# Designing a minibinder against a four helix bundle protein from Pseudanabaena

Target sequence: MSRDFITKYQELRVYQLAFEAAMSLRELEYELPEREKTLLAEPMLLAARLVFIHVAAAWHKRYAYRAFITGISEAAAQAAKAQSWIEFAVTCGYFDAEKGQEIYRQYDEIITALGRMSENASAWLVRGK

Starting binder: MSEADFQAFKREVIDAINDPMVDGPTPENRRALRSSLARLRRMPSSPEVRRAISMVERMLRAA

In silico complex, binder last:
């Protein structure tokens, strides 16, 4: 059995939060009209999912400071894109404003946590060589 | 220690590392990091334990 203390990216709270926010946003997809599928729904859901995907990828790049930081920064960029799409959908009247603002706030929390993770990047690095 | 005790302690360390990322460096989060560090230092040395000690120490130094 492994005696390591953090062994997989699923143990990161920021990964869990991003996964949960993406699931919440997925549940709102049915509120979007069909005409918005390609230009709004698809890029919005993709951005939301790429947040936790980039966190997972960055975890496996922890042997290199720059690669790790770039990955965390890309996760934050995807969260901001998801927020922008949510704001657009709310403004168009597609999403219930309260539900949209709650998911927006969840992405604020995720962006803040990613920023703290970047500020403490040395704690996450793995000595490879 | 037993496997159950190790898994409980592992979860405690994971929480101590995660909580400052989400909630910031609160006195409670700093106490949890210090408690984990003290217990890690009492464990038999291994690459895994040394890596955990280094991570917790770096988290404590971040202001």
């Amino acid at each position: 059995m492994s005696r390591d203390f953090i062994t997989k990216y699923q143990e990161l709270r920021v990964y869990q939060l991003a996964f949960e926010a993406a699931m919440s946003l997925r549940e709102l997809e049915y509120e979007l009209p069909e005409r918005e599928k390609t230009l709004l729904a698809e890029p919005m859901l993709l951005a939301a999912r790429l947040v936790f995907i980039h966190v997972a990828a960055a975890w496996h790049k922890r042997y290199a400071y720059r690669a790790f930081i770039t990955g965390i920064s890309e996760a934050a960029a995807q969260a901001a894109k998801a927020q922008s799409w949510i704001e657009f959908a709310v403004t168009c009247g597609y999403f219930d404003a309260e539900k949209g603002q709650e998911i927006y706030r969840q992405y604020d929390e995720i962006i803040t946590a990613l920023g703290r993770m970047s500020e403490n990047a040395s704690a996450w690095l793995v000595r490879g060589k | 220690m037993s496997e159950a005790d190790f898994q409980a302690f592992k979860r405690e360390v994971i929480d101590a590392i995660n909580d400052p990322m989400v909630d910031g460096p609160t006195p409670e989060n700093r106490r949890a990091l210090r408690s984990s560090l003290a217990r890690l230092r009492r464990m038999p040395s291994s690459p895994e334990v040394r890596r955990a000690i280094s991570m917790v120490e770096r988290m404590l130094r971040a202001a």

All structures and all gains, losses and neutral effects described here were computed, not measured.

## 1. Glu3 to Leu, Asn18 to Met, Ala62 to Val

In the starting binder, Glu3 formed a salt bridge with target Arg3, Asn18 hydrogen-bonded to the backbone of target Glu11 and Arg13, and Ala62 rested against target Asn120. With all three mutated, predicted recognition of the target was far poorer. No reliable complex emerged, so the starting design remained the running best. Losing the polar bonds may have contributed, but no single mutation could be blamed.

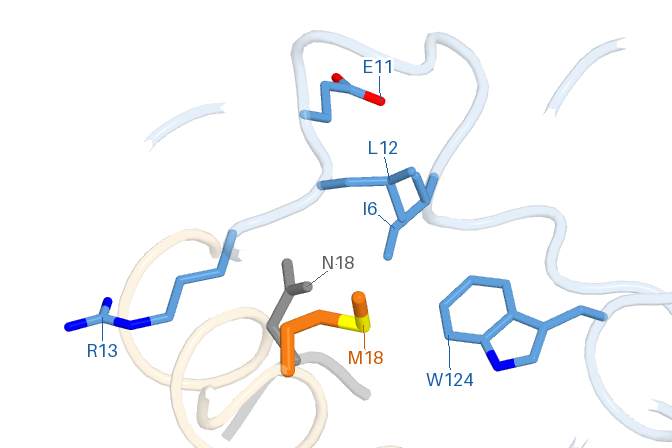
Asn18 to Met near target Glu11, Leu12 and Arg13, with the old side chain gray, the new one orange and target residues blue. Each close-up shows one of several predicted models, with close polar atoms joined by dashes; the text counts only contacts that most of the models share.

## 2. Met21 to Ile, Met55 to Ile

Both binder methionines lay against target Trp124, and Met21, on helix 1, also touched target Met117. Binding-wise, the double mutant was predicted to be severely impaired, and it was dropped. Its placement on the target was uncertain. Isoleucine branches close to the backbone and may have fitted poorly at one or both sites.

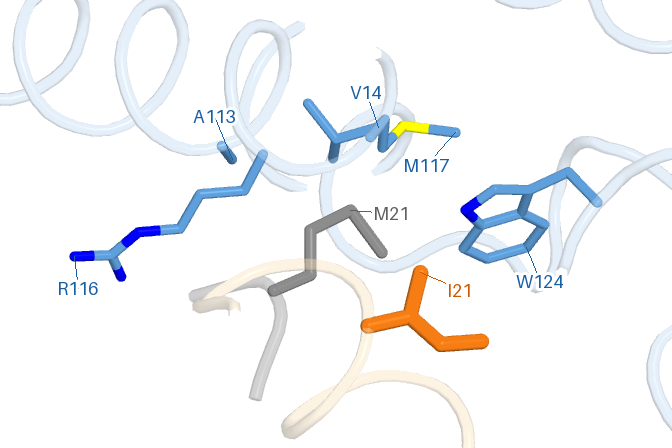
Met21 to Ile beside target Arg116, Met117 and Trp124.

## 3. Lys10 to Arg

Lys10, on binder helix 1, touched target Phe5, hydrogen-bonded to the backbone of target Asp4 and paired with target Glu11. Arginine here seemed to help predicted binding greatly, and this design became the running best. Arg10 kept those interactions and added a hydrogen bond to the Phe5 backbone. Its guanidinium group can donate in several directions, which probably suited a target loop with exposed carbonyls near an acidic side chain.

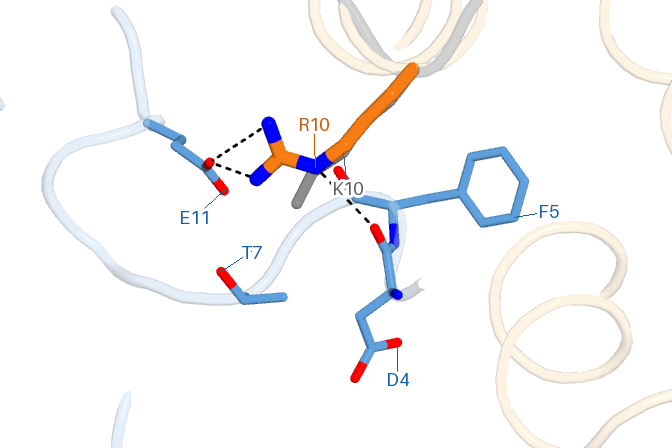
Lys10 to Arg with target Asp4, Phe5, Thr7 and Glu11.

## 4. Asp23 to Glu, Met55 to Trp, Met59 to Lys

Binder Asp23 only grazed target Arg116. On helix 3, Met55 contacted target Ile6 and Trp124, and Met59 contacted target Ala123. Together, the mutations appeared highly detrimental to modelled binding and were not kept. Without a dependable structure, crowding by Trp55 or an unwelcome charge at Lys59 remained guesses.

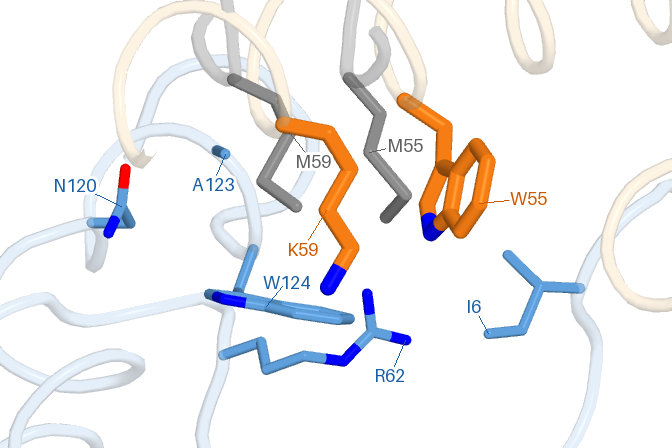
Met55 to Trp and Met59 to Lys, overlaid on the earlier design's pose, near target Ile6, Ala123 and Trp124.

## 5. Asn18 to Asp, Val22 to Tyr, Met55 to Val

Binder Asn18 bonded to the target backbone, Val22 nestled against target Arg13 and Leu17, and Met55 met target Ile6 and Trp124. Per the model, this combination probably lowered affinity sharply, and the running best stood. The binder could not be placed with confidence. Aspartate lacks asparagine's hydrogen-bond donor, tyrosine needs more room than valine, and valine has less reach than methionine, so each was a suspect.

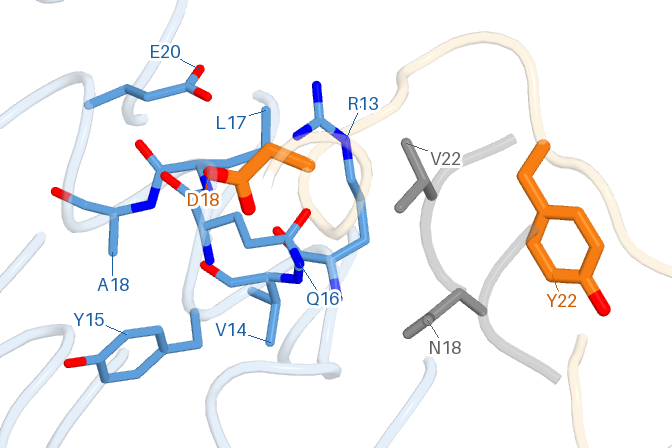
Val22 to Tyr and Asn18 to Asp, superimposed on the earlier design's pose, near target Arg13, Val14 and Leu17.

## 6. Pro20 to Leu, Met21 to Asn

Binder Pro20 brushed target Arg116. Met21 bonded to Arg116 through its own backbone and lay against target Met117, Asn120 and Trp124. With these mutations, predicted binding got much better, and both entered the running best.

Leu20 remained peripheral, while Asn21 kept just the Arg116 bond and the Trp124 contact, so the contacts did not explain the gain. Replacing proline may have relaxed helix 1, but neither mutation was tested alone.

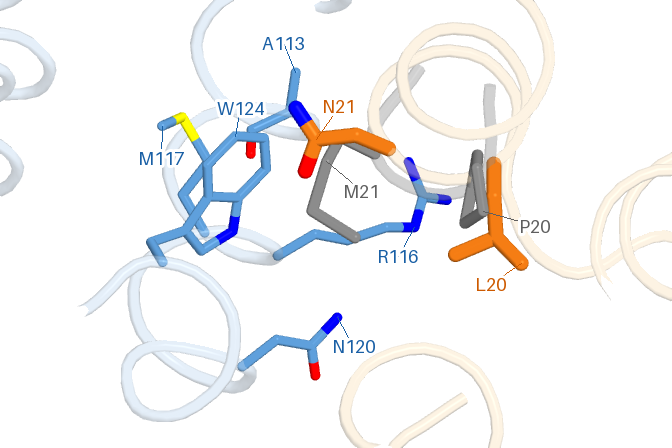
Met21 to Asn and Pro20 to Leu near target Arg116, Met117 and Trp124.

## 7. Pro47 to Glu, Met59 to His

Binder Pro47 had no lasting target contact, and Met59 now only skimmed target Ala123 and Trp124. In this variant, predicted recognition was poorer, and the running best was retained.

Glu47 hardly reached target Ser2. His59 settled against Ala123 and Trp124 and hydrogen-bonded to the Ala123 backbone, but binder Met55 lost Ala123 and binder Arg58 lost target Ser122. The new bond may have come at its neighbors' expense, though Glu47 could also have mattered.

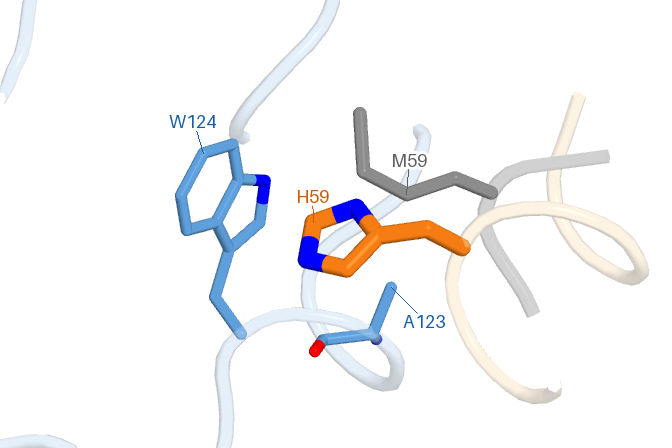
Met59 to His beside target Ala123 and Trp124.

## 8. Met55 to Ala, Met59 to His

Binder Met55 leaned on target Ala123 and Trp124, which Met59 touched only lightly. Modelled binding was essentially unchanged by the pair, so neither mutation was adopted. Ala55 contacted target Phe5 instead, while His59 lay against Ala123 and Trp124. Histidine may have covered the surface that methionine vacated.

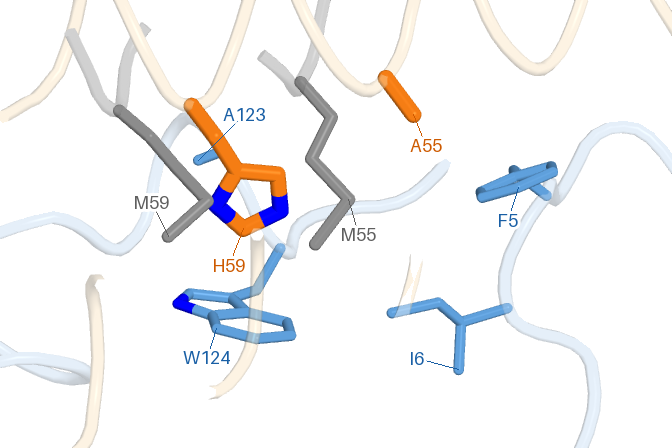
Met55 to Ala and Met59 to His with target Phe5, Ala123 and Trp124.

## 9. Asn18 to His, Asp19 to Gln

Binder Asn18 still bonded to the backbone of target Glu11 and Arg13, whereas Asp19 had no steady partner. The mutations seemed to hurt predicted binding badly and were discarded. No trustworthy binding mode was found, as with Met and Asp at position 18. This suggested that asparagine's small, neutral amide was hard to replace, although it was never changed alone.

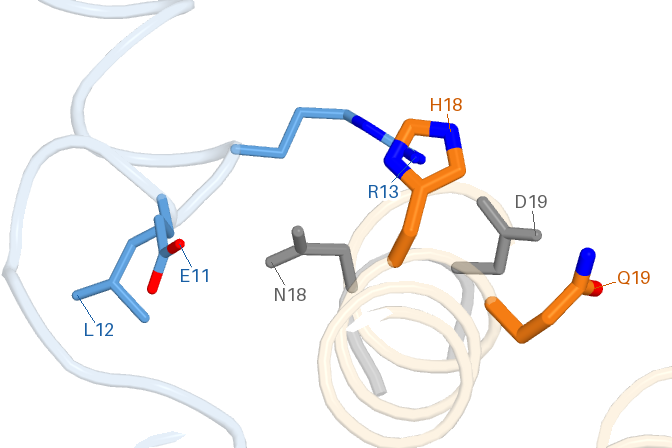
Asn18 to His and Asp19 to Gln, laid over the earlier design's pose, near target Glu11, Leu12 and Arg13.

## 10. Asp23 to Glu, Met59 to His

Binder Asp23 sat near the similarly charged target Glu109, and Met59 was at the fringe of target Ala123 and Trp124. The pair appeared detrimental to computed binding and was set aside.

Glu23 made faint contact with target Arg13 and Arg116. His59 again bonded to the Ala123 backbone, while binder Met55 lost Ala123 and Trp124, and binder Arg58 lost target Ser122. The resemblance to design 7 suggested that His59 competed with its neighbors when Met55 was present.

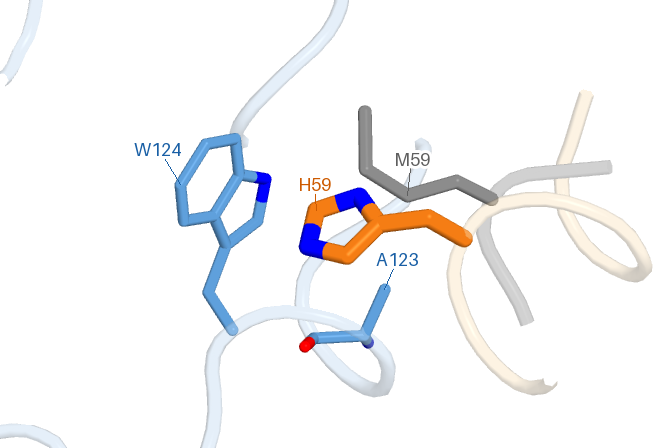
Met59 to His next to target Ala123 and Trp124.

## 11. Asn21 to Trp

Binder Asn21 touched target Trp124 and held target Arg116 through a backbone hydrogen bond. Per the model, tryptophan probably lowered affinity steeply, so Asn21 stayed.

Trp21 kept both interactions and added packing with target Arg116 and Met117. Elsewhere, binder Ile17 lost target Ile6, and binder Glu3 lost its salt bridge to target Arg3. Accommodating the fused rings may have shifted helix 1, at a cost that the extra local contact did not repay.

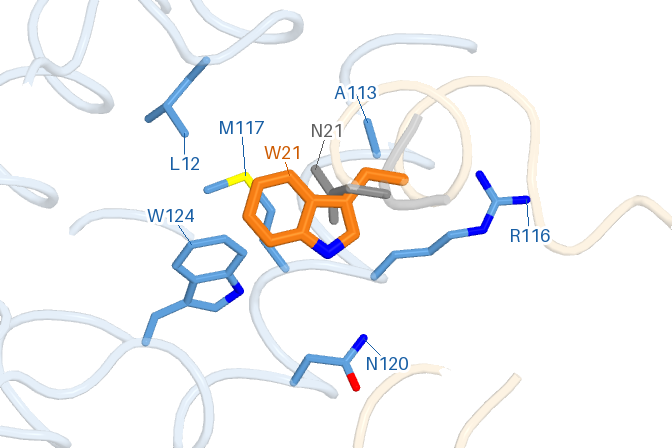
Asn21 to Trp among target Arg116, Met117 and Trp124.

## 12. Pro47 to Glu, Met55 to Ala

Binder Pro47 made no regular contact, while Met55 rested on target Ala123 and Trp124. With both replaced, predicted binding got worse, leaving the running best in place. Glu47 found no partner, and Ala55 reached only Ala123. Unlike in design 8, no His59 was present to cover Trp124, which might explain the drop. However, Glu47 had also appeared in the weaker design 7.

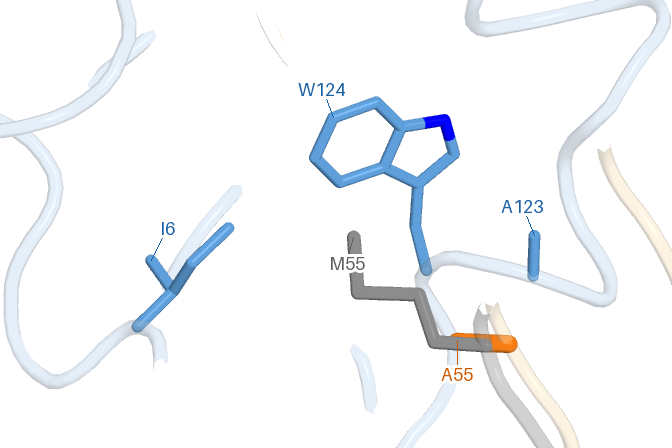
Met55 to Ala near target Ile6, Ala123 and Trp124.

## 13. Asp23 to Glu, Ala52 to Gly, Ala63 to Ser

Binder Asp23 lay close to target Glu109, Ala52 touched target Phe5, and the terminal Ala63 had no stable contact. In this variant, predicted recognition was better, and all three mutations joined the running best.

Glu23 grazed target Arg13 and Arg116, Gly52 kept only slight contact with Phe5, and Ser63 stayed free. Binder Arg10 gained a hydrogen bond to target Thr7, and binder Arg51 settled against target Asp4 and Phe5, while binder Glu3 and Phe6 lost contacts. Eased repulsion or extra room near Phe5 may have helped. No mutation could be credited individually, and Glu23 had also featured in the poorer designs 4 and 10.

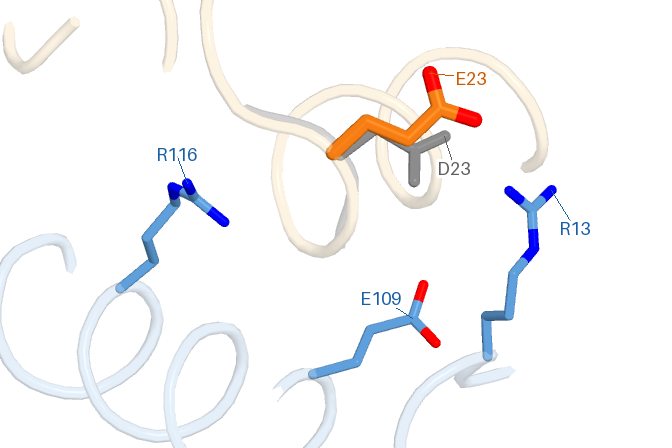
Asp23 to Glu with target Arg13, Glu109 and Arg116.

## 14. Asp19 to Tyr, Glu48 to Phe, Ala62 to Lys

Binder Asp19 now formed a salt bridge with target Arg13, Glu48 skimmed target Asp4 and Phe5, and Ala62 touched target Asn120. The triple mutant's modelled binding was greatly impaired, and it was not carried forward.

Tyr19 lost the salt bridge, and Lys62 kept the Asn120 contact. Phe48 spread over target Arg3, Asp4 and Phe5, while binder Arg51 lost its packing there and its bond to the target Trp124 backbone. Displacement of Arg51 and the missing charge pair were both plausible causes.

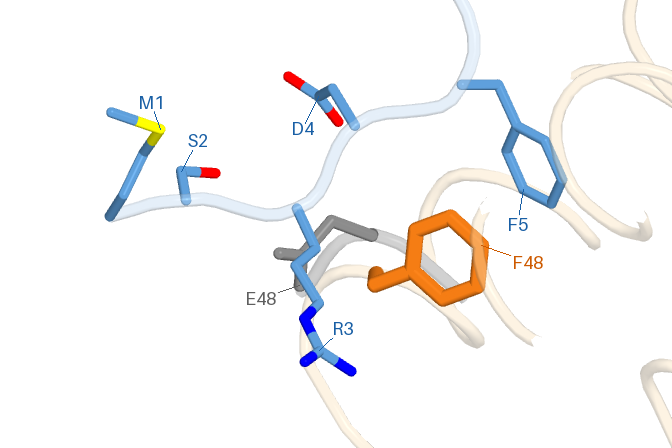
Glu48 to Phe beside target Arg3, Asp4 and Phe5.

## 15. Met55 to Leu

Binder Met55 spanned target Ile6 and Trp124. Leucine seemed to matter little for predicted binding, and methionine was kept. Leu55 contacted target Phe5 and Ile6 instead. Binder Arg58 gained a bond to the target Ala123 backbone, while binder Arg51 lost its salt bridge to target Asp4. A similarly sized hydrophobic side chain apparently allowed an even trade.

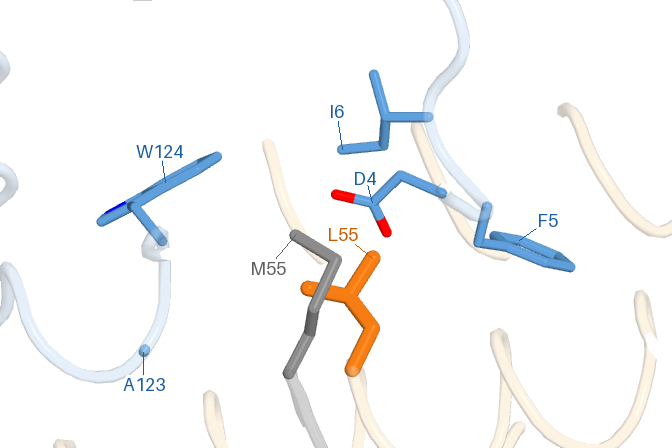
Met55 to Leu among target Phe5, Ile6 and Trp124.

## 16. Asn21 to Tyr

Binder Asn21 retained its backbone bond to target Arg116 and its contact with target Trp124. Tyrosine appeared largely inconsequential for predicted binding, and the running best did not change.

Tyr21 kept both interactions, reached target Ala113 and Met117, and hydrogen-bonded to the backbone of target Arg13 and Val14. Meanwhile, binder Ile17 lost Trp124 and binder Val22 lost target Leu17. Tyrosine's narrower ring and bonding hydroxyl may explain why it was tolerated where tryptophan was not.

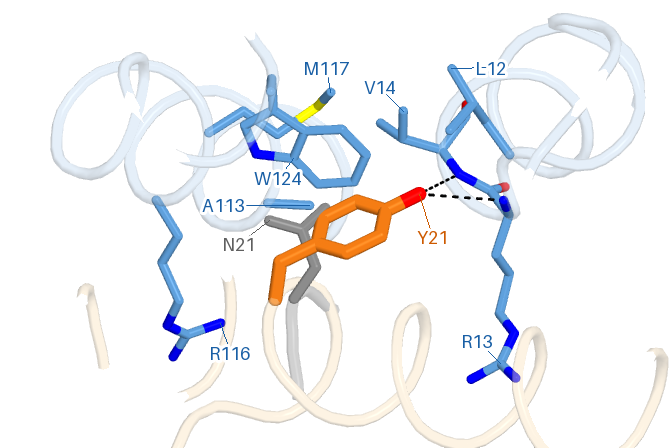
Asn21 to Tyr with target Arg13, Val14, Arg116 and Trp124.

## What the predictions favor for this target

Design 13 was the best overall, with a confidently modelled interface and far better predicted binding than the start. It carried Lys10 to Arg, Pro20 to Leu, Met21 to Asn, Asp23 to Glu, Ala52 to Gly and Ala63 to Ser.

Final binder: MSEADFQAFRREVIDAINDLNVEGPTPENRRALRSSLARLRRMPSSPEVRRGISMVERMLRAS

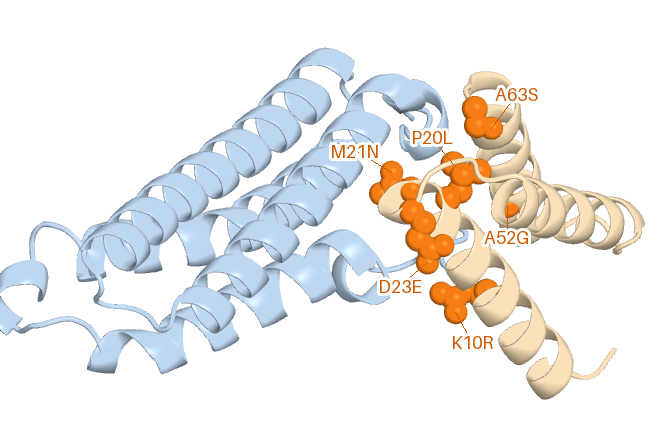
The final complex, with the target pale blue, the binder pale orange and the mutated side chains as orange spheres.

The predictions favored hydrophobic cover for target Phe5, Ile6 and Trp124, supplied by binder Val13, Ile14, Ile17, Leu40 and Met55. At binder position 55, leucine served about as well as methionine.

Around this patch, they favored polar groups that reached the target backbone. Binder Arg10, the only gain traced to a single mutation, engaged target Phe5, Thr7 and Glu11. Binder Asn18 bonded to target Glu11 and Arg13, and binder Arg51 linked target Asp4 to the stretch around Trp124. Binder Asp15 and Asp19 complemented target Arg13, while the backbone of binder Asn21 and Val22 held target Arg116. Leu20 with Asn21 was favored as a pair, and Glu23, Gly52 and Ser63 as a group.

The clearest thing to avoid was tryptophan at binder position 21. Less certainly, the predictions disfavored replacing Asn18 or Asp19, β-branched residues or tryptophan at 55, Glu47, Phe48, and His59 alongside Met55. Added contacts often coincided with losses nearby, so the favored binder was one that kept its existing interactions seated together.